The target was a bacterial DUF3368 domain-containing protein with this sequence: MIVSNTSPIINLACIGRLDWLPMLYGEIVIPPAVFHEITVAAPNSPGAVEVRTAAWIRQYPVNNPPLVASLLLELDPGEAEAIACALEVKAKLLLIDERRGRLVAHRLGLSVTGLMGVLLLARKRGLIDSIRPSLDDLRRVAGFWISDALYRRVIEEAGE

The starting binder was an antibody Fv, made of heavy-chain and light-chain variable domains: VH: QVQLVQSGGGLVQPGGSLRVSCAASGFTLSDHRMDWVRQAPGKGFEWVGRSINILGEETTEYAASVRGRFTISRHTSEDLLYLELNTVKTEDTAVYFCARPGIRESIITLRNNGFGIWGQGTMVTVSS VL: DIQMTQSPSSVSASVGDRVIITCRASQGILDFLAWYQQKPGRAPRLLIYDADYLESGVPSRFSGRGSGTEFTLTINSLQPEDFATYYCQQDFEWPETFGGGTKVEIK

Backbone model:
Amino acid sequence: MIVSNTSPIINLACIGRLDWLPMLYGEIVIPPAVFHEITVAAPNSPGAVEVRTAAWIRQYPVNNPPLVASLLLELDPGEAEAIACALEVKAKLLLIDERRGRLVAHRLGLSVTGLMGVLLLARKRGLIDSIRPSLDDLRRVAGFWISDALYRRVIEEAGE
Amino acid sequence: QVQLVQSGGGLVQPGGSLRVSCAASGFTLSDHRMDWVRQAPGKGFEWVGRSINILGEETTEYAASVRGRFTISRHTSEDLLYLELNTVKTEDTAVYFCARPGIRESIITLRNNGFGIWGQGTMVTVSS
Amino acid sequence: DIQMTQSPSSVSASVGDRVIITCRASQGILDFLAWYQQKPGRAPRLLIYDADYLESGVPSRFSGRGSGTEFTLTINSLQPEDFATYYCQQDFEWPETFGGGTKVEIK
């Protein structure tokens, strides 16, 4: 199983590709803070219905308040709980896009990837023939910020 | 050059204690997760435990087979990692390796990739 | 814990042979699989990580394949220095677990 933060879920839902997550990763675990960000704080946002109802999403209540409190000094609640959650369920992979969250998670022994990594894996597994349309949809439809340098690097890594 | 050089080990009686040391060079030990992995004679590998620095505080985890008997610690100013084996059993007989995870870093992925750096191994024999 | 099963336990081969080693996980581990080479009295050497990425300095005759539960290590043209024991390891969940090993011996 793997743990996900908010951004990968919302952005994939925005481009109609939330189904990639169970196809690539199977069960996805989210902490209460991520659940709240998707379903309560923005109840009409893409992905909110799926997070409430999908059998492949499991909510895990984090049970390490001292660690979460320490992480909150640098990170937002979703990031702090996602990192603590991953350590508790012994999942080594965390889906997270935020730079500070990625660096903190890695220092704690987790592997991290984000939305671009999900896209590259989907391409490698044959879920899509080319990554350019999905990259463009993330940029244009989801509004996910992708620098020109990152865009080129992702195309290059895909061999396109 | 990044390397791990081990010392210590030897013969110990059941119920006794022993320390294995691991010296890091070419990198700062306190900045990295460190693991202990063992290999019984003629057998495969078993993860023993890890030490991680979380926000200035060292956290350790152990395999169920050694929890409560083994202790991982560090001497930060000397770049030394220790494994203390206490209340040892004959099934603890193995070569003990310290290891650091490999890292694949890109602007897309930041992953720990198995064990990229290994010490040379230290034999611990538990025998009466 | 995730159990890793390797086969065969040993193989006798000649220089120039193609050798295939199989590793099966007791549950899906995505591509979080590493392969190691170990010679007697030595520490293991990381060959392949993330199922199919070669570690720096590893010859291209080594390749990895697989995802989910089934993985292979292939040595396309066996060299004298390749006679060793090979181990797979899952890096998907803690604790990390290893296969039982495959000894590649000279015929």

The site mixed hydrophobic and positively charged surfaces. The heavy-chain CDR-H3 loop ran past target His106 and Val112 toward Met116 and Leu150, while CDR-H2 rested on target Leu108. The light chain met target Ile2, Tyr25, Lys92 and Lys124. Residues are numbered sequentially along each chain.

All structures and binding effects here were computed rather than measured, so they may be mistaken.

## Step 1: Light-chain Asp52

With serine in place of light-chain Asp52, predicted binding was much weaker than for the starting design. This CDR-L2 aspartate had formed a salt bridge with target Lys124, which neutral serine cannot do. The variant could not be placed reliably on the target, so the lost charge pair is only a likely explanation.

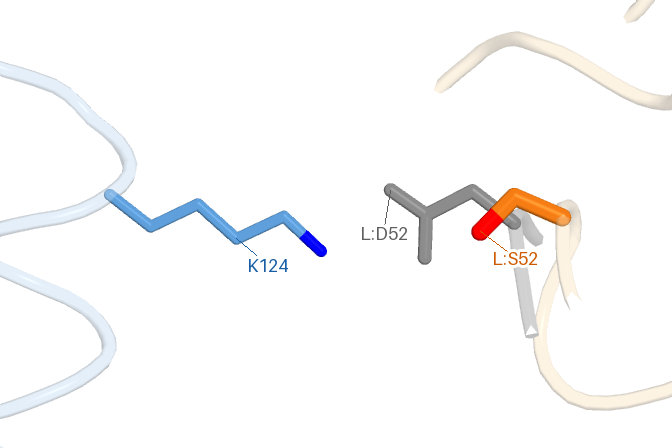
Light-chain Asp52 (gray) and its serine replacement (orange), with target Lys124 (blue). In every panel, a dashed line is a polar contact in that particular model; the text follows the consensus of the predictions, so the two can differ.

## Step 2: Heavy-chain Leu110 and Asn113

Tyrosine in place of heavy-chain Leu110 and arginine in place of heavy-chain Asn113, both in CDR-H3, were predicted to impair binding severely. Leu110 had nestled against target His106 and Val112, sharing a backbone hydrogen bond with the latter, while Asn113 had no lasting contact. No dependable complex emerged, and either the bulky ring or the added charge could have been responsible.

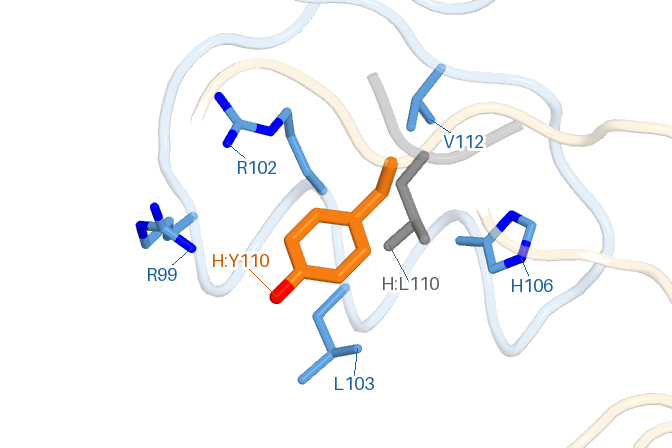
Tyrosine in place of heavy-chain Leu110, near target Leu103, His106 and Val112.

## Step 3: Heavy-chain Ile52 and Ile107

This step put arginine in place of heavy-chain Ile52 and leucine in place of heavy-chain Ile107, and predicted binding was far weaker. Ile52 in CDR-H2 had leaned on target Leu108, and Ile107 in CDR-H3 on target Leu150 and Arg153. Putting a charge beside a leucine looks the harsher change, but the swaps were not separated and the new contacts were uncertain.

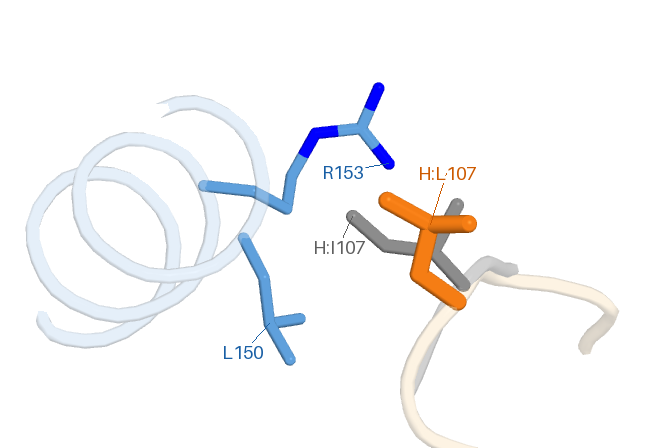
Leucine in place of heavy-chain Ile107, with target Leu150 and Arg153.

## Step 4: Heavy-chain Ile54

Valine in place of heavy-chain Ile54 was predicted to diminish binding. This CDR-H2 isoleucine had rested against target Leu108. Valine is one carbon smaller and may have covered that hydrophobic surface less well, though the modelled complex was too uncertain to show it.

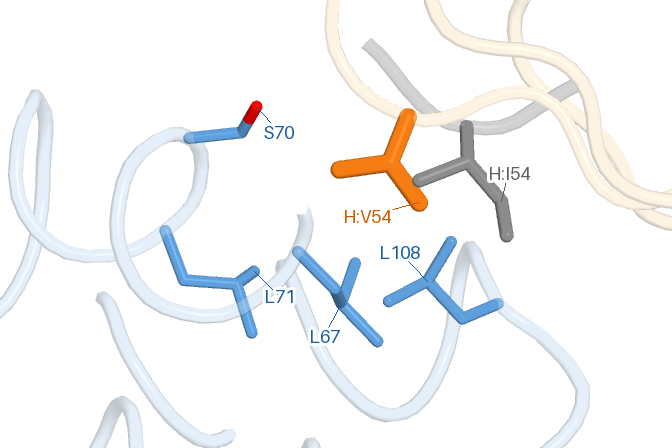
Valine in place of heavy-chain Ile54, among target Leu67, Ser70, Leu71 and Leu108.

## Step 5: Light-chain Phe92

Aspartate in place of light-chain Phe92 made predicted binding much weaker. The CDR-L3 phenylalanine had covered target Ile2, and its backbone had hydrogen-bonded to that of target Lys92. The variant found no convincing fit, plausibly because a small charged group is a poor partner for isoleucine.

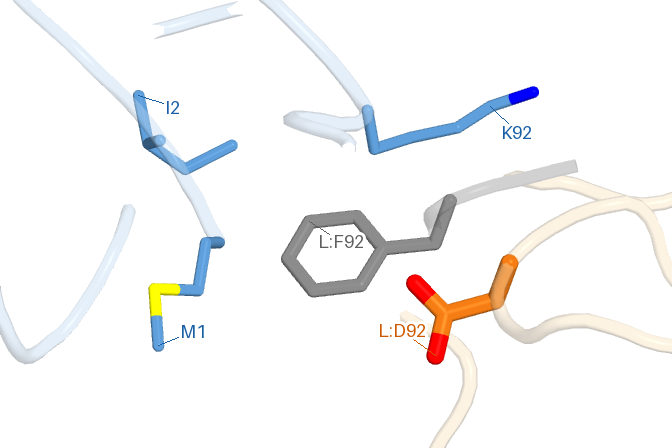
Aspartate in place of light-chain Phe92, beside target Met1, Ile2 and Lys92.

## Step 6: Heavy-chain Arg33

Lysine in place of heavy-chain Arg33, in CDR-H1, was predicted to impair binding. The arginine had sat close to another positive charge, target Lys92. The swap preserved that charge and gave no trustworthy structure, so the contacts do not explain the result.

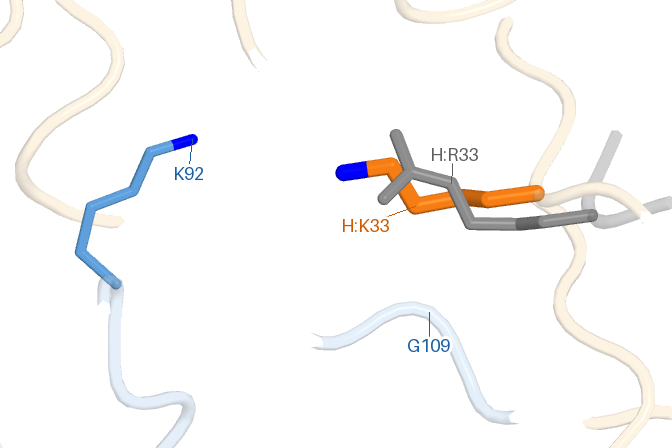
Lysine in place of heavy-chain Arg33, with target Lys92 and Gly109.

## Step 7: Heavy-chain Ile107

With histidine in place of heavy-chain Ile107, predicted binding was weaker. Isoleucine had lain against target Leu150 and Arg153, whereas the histidine's position remained unclear. A flat, more polar ring may have fitted less well in this version of CDR-H3. The starting design was still the current lead.

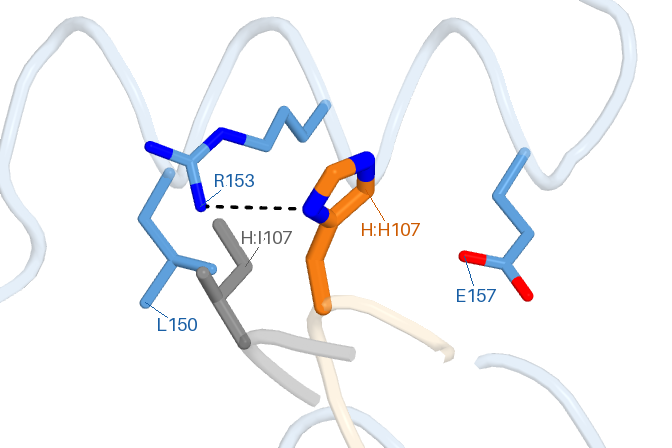
Histidine in place of heavy-chain Ile107, near target Leu150, Arg153 and Glu157.

## Step 8: Heavy-chain Ile108 and light-chain Asp31

Valine in place of heavy-chain Ile108, together with glutamate in place of light-chain Asp31, was predicted to improve binding. Both swaps entered the current lead.

In CDR-H3, Ile108 had touched target Met116, Leu120 and Val154, with a backbone hydrogen bond to target Arg102. The smaller valine settled against target Met116 and Gly117, its backbone bonding to target Thr113 and Gly114. In CDR-L1, aspartate had only grazed target Arg125, but the longer glutamate formed a salt bridge with it.

Other contacts shifted too. Heavy-chain Thr109 gained a hydrogen bond to target Thr113, some packing on target Val112 and Leu93 was lost, and heavy-chain Arg111 now sat near target Lys92 while heavy-chain Arg33 no longer did. Neither swap can be credited alone.

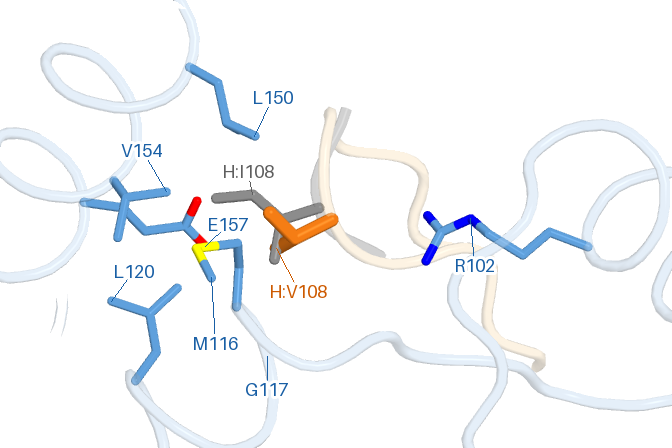
Valine in place of heavy-chain Ile108, with target Arg102, Met116, Gly117, Leu120 and Val154.

## Step 9: Heavy-chain Asn113

Arginine in place of heavy-chain Asn113, now on its own, was predicted to diminish binding sharply. The asparagine had made no consistent target contact and the variant had no reliable placement, so contacts offer no explanation. Perhaps a long, positive side chain disturbed CDR-H3 or was repelled by the basic site. This swap may also have contributed to the result in step 2.

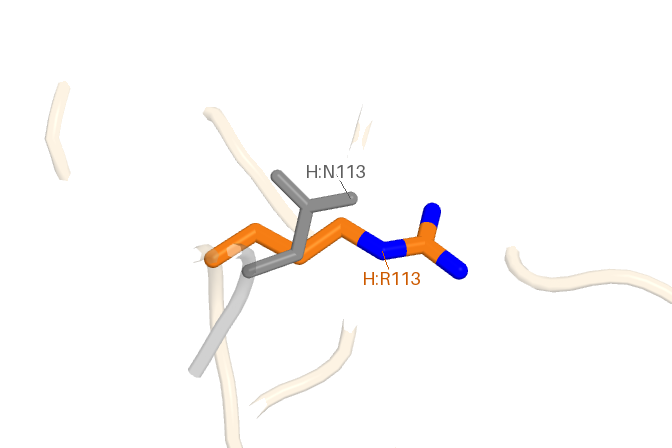
Arginine in place of heavy-chain Asn113, with no target residue near enough to draw.

## Step 10: Heavy-chain Ile52 and Asn113

With arginine in place of both heavy-chain Ile52 and heavy-chain Asn113, predicted binding was far weaker than for the current lead. Ile52 had only brushed target Leu108, Asn113 had no regular partner, and neither arginine could be located with confidence. The Asn113 swap had been enough for a large loss, leaving the Ile52 swap's share unknown.

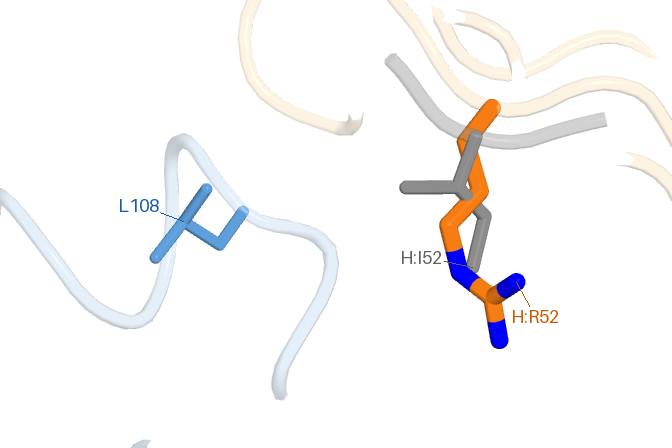
Arginine in place of heavy-chain Ile52, beside target Leu108.

## Step 11: Heavy-chain Arg111

Leucine in place of heavy-chain Arg111 was predicted to boost binding and was carried forward. The CDR-H3 arginine had pressed against target Leu93 and Ser111, but held its positive charge near target Lys92. Leucine made only glancing contact with target Leu93, His106, Ser111 and Val112, which suggests that relief from repulsion mattered more than its own packing. Nearby, heavy-chain Leu110 regained its packing against target Val112, while heavy-chain Val108 and Thr109 lost their hydrogen bonds to target Thr113.

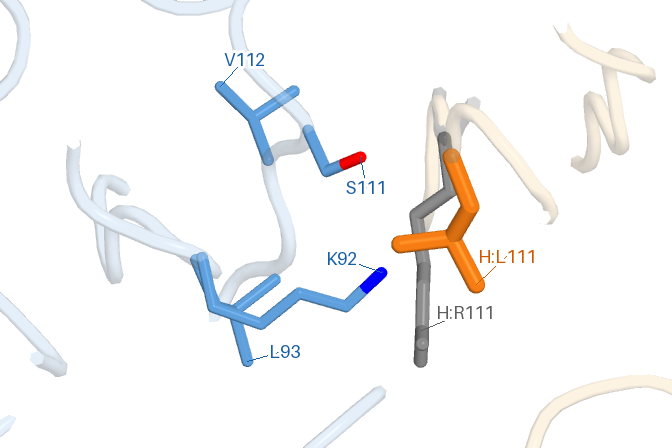
Leucine in place of heavy-chain Arg111, among target Lys92, Leu93, Ser111 and Val112.

## Step 12: Heavy-chain Val108 and light-chain Glu31

Threonine in place of heavy-chain Val108 and asparagine in place of light-chain Glu31 left predicted binding about the same, and neither was kept. Threonine, shaped much like valine, retained the contacts with target Gly114 and Met116 and added a hydrogen bond to the backbone of target Gly117. Heavy-chain Thr109 also bonded to target Thr113 again. Asparagine, however, gave up the salt bridge to target Arg125, so gains and losses may have cancelled.

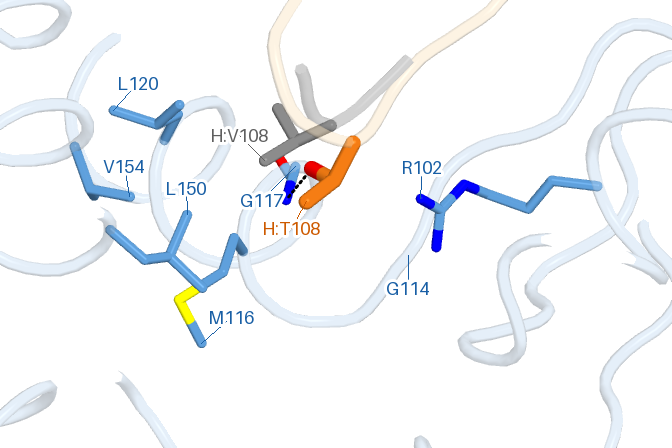
Threonine in place of heavy-chain Val108, near target Gly114, Met116 and Gly117.

## Step 13: Heavy-chain Thr109

With serine in place of heavy-chain Thr109, predicted binding was stronger, and this design became the current lead. Both residues lay against target Thr113, so the contacts reveal no cause. Dropping a methyl group while keeping the hydroxyl may have let CDR-H3 sit more comfortably.

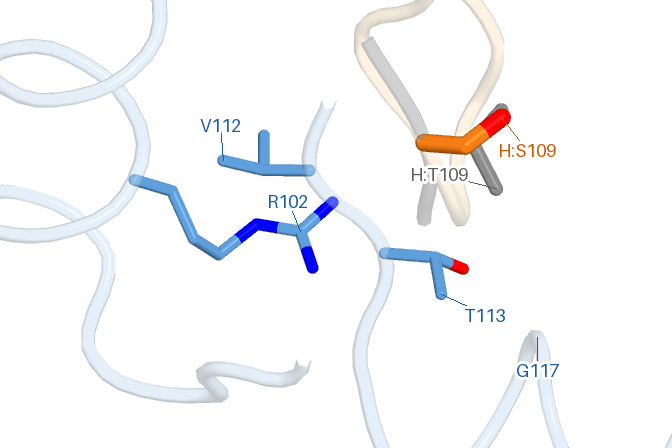
Serine in place of heavy-chain Thr109, with target Arg102, Val112, Thr113 and Gly117.

## Step 14: Light-chain Asp52 revisited

Serine in place of light-chain Asp52, tried this time on the current lead, was predicted to impair binding. Here the new contact was visible: the salt bridge to target Lys124 became a hydrogen bond. Together with step 1, this suggests that the lysine is better served by a negative charge than by a neutral hydroxyl.

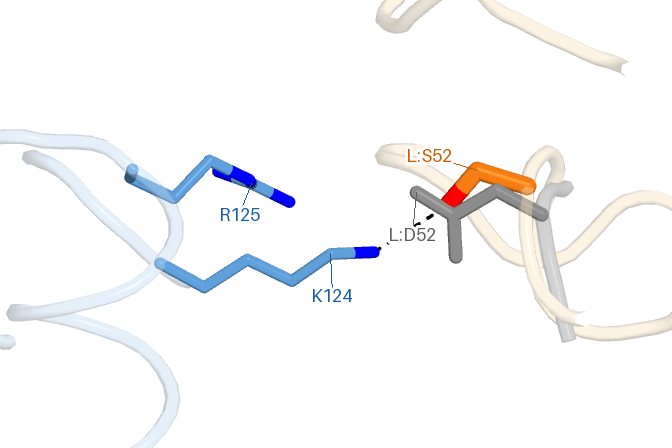
Serine in place of light-chain Asp52, beside target Lys124 and Arg125.

## Step 15: Light-chain Asp50

Glutamate in place of light-chain Asp50 made little difference to predicted binding and was not adopted. The CDR-L2 aspartate had only skimmed target Lys92, and glutamate found no stable partner. Keeping the same charge at such a marginal contact probably left little to gain or lose.

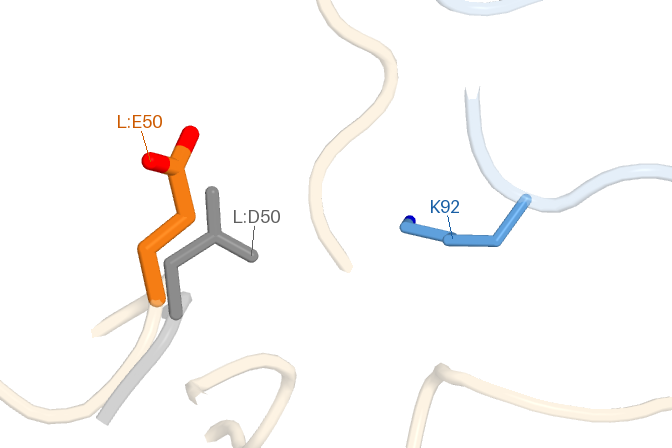
Glutamate in place of light-chain Asp50, with target Lys92.

## Step 16: Heavy-chain Ile107 and Leu110

With histidine in place of heavy-chain Ile107 and isoleucine in place of heavy-chain Leu110, predicted binding was essentially unchanged, so the current lead stood. Histidine lost the contact with target Leu150, but stayed against target Arg153 and hydrogen-bonded to it, while its backbone bonded to target Arg102. Isoleucine reproduced leucine's contacts with target His106 and Val112. The new bonds may have offset the lost packing. Either the accompanying swap or the earlier changes could explain the contrast with step 7.

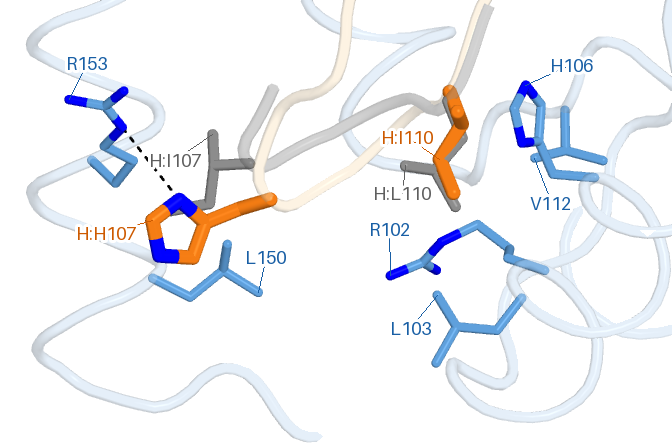
Isoleucine in place of heavy-chain Leu110 and histidine in place of heavy-chain Ile107, with target His106, Val112, Leu150 and Arg153.

## Step 17: Heavy-chain Ile52 and light-chain Leu30

Arginine in place of heavy-chain Ile52, with serine in place of light-chain Leu30, was predicted to diminish binding greatly. Ile52 had lightly touched target Leu108, and Leu30 in CDR-L1 had rested on target Tyr25. Both swaps removed hydrophobic side chains from hydrophobic neighbours, a plausible cause, but no clear structure resulted and their effects could not be separated.

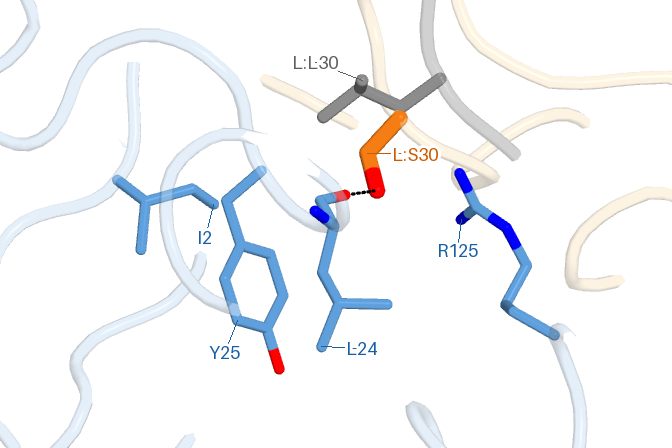
Serine in place of light-chain Leu30, near target Ile2, Leu24, Tyr25 and Arg125.

## The final design

The best design overall came from step 13: VH: QVQLVQSGGGLVQPGGSLRVSCAASGFTLSDHRMDWVRQAPGKGFEWVGRSINILGEETTEYAASVRGRFTISRHTSEDLLYLELNTVKTEDTAVYFCARPGIRESIVSLLNNGFGIWGQGTMVTVSS VL: DIQMTQSPSSVSASVGDRVIITCRASQGILEFLAWYQQKPGRAPRLLIYDADYLESGVPSRFSGRGSGTEFTLTINSLQPEDFATYYCQQDFEWPETFGGGTKVEIK

It carried heavy-chain Val108, Ser109 and Leu111 and light-chain Glu31. Its predicted binding was much stronger than that of the starting design, and its interface was modelled with confidence.

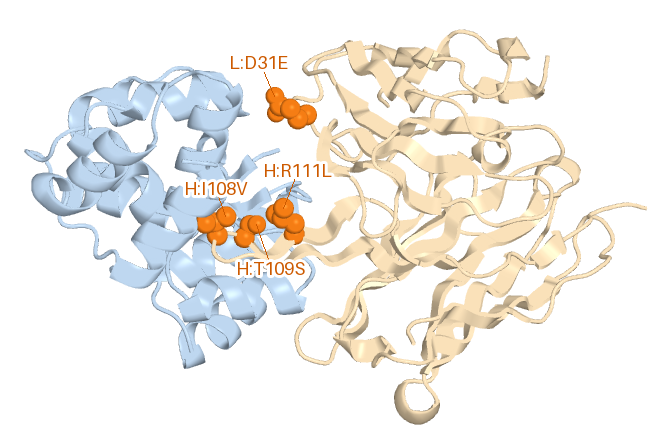
The whole final complex, with the target in pale blue, the binder in pale orange and the side chains that differ from the start as orange spheres.

## What this target wants

The predictions favored a heavy-chain CDR-H3 that combined backbone hydrogen bonds with modestly sized, uncharged side chains. Its Ile107 covered target Leu150 and Arg153, Val108 met target Met116, Gly117 and Leu120, and Ser109 lay against target Thr113. Further along the loop, Leu110 fitted target His106 and Val112, leucine was preferred to arginine at 111, and Asn112 hydrogen-bonded to target His106, Gly109 and Ser111.

Around that loop, they favored acidic partners for the target's positive charges: light-chain Asp52 for Lys124, Glu31 for Arg125 and Asp91 for Lys92. Of these, only Asp52 was tested alone. Hydrophobic contacts completed the interface, with heavy-chain Ile54 and Leu55 on target Leu108 and light-chain Leu30 on target Tyr25.

The predictions argued against serine at light-chain 52, aspartate at light-chain 92 and arginine at heavy-chain 113. Arginine at heavy-chain 52 was also suspect, though it was never tried alone. Even the conservative swaps to valine at heavy-chain 54 and lysine at heavy-chain 33 were disfavored. Overall, the predictions favored keeping the hydrophobic patches covered and the salt bridges intact, without adding positive charge near this already basic site.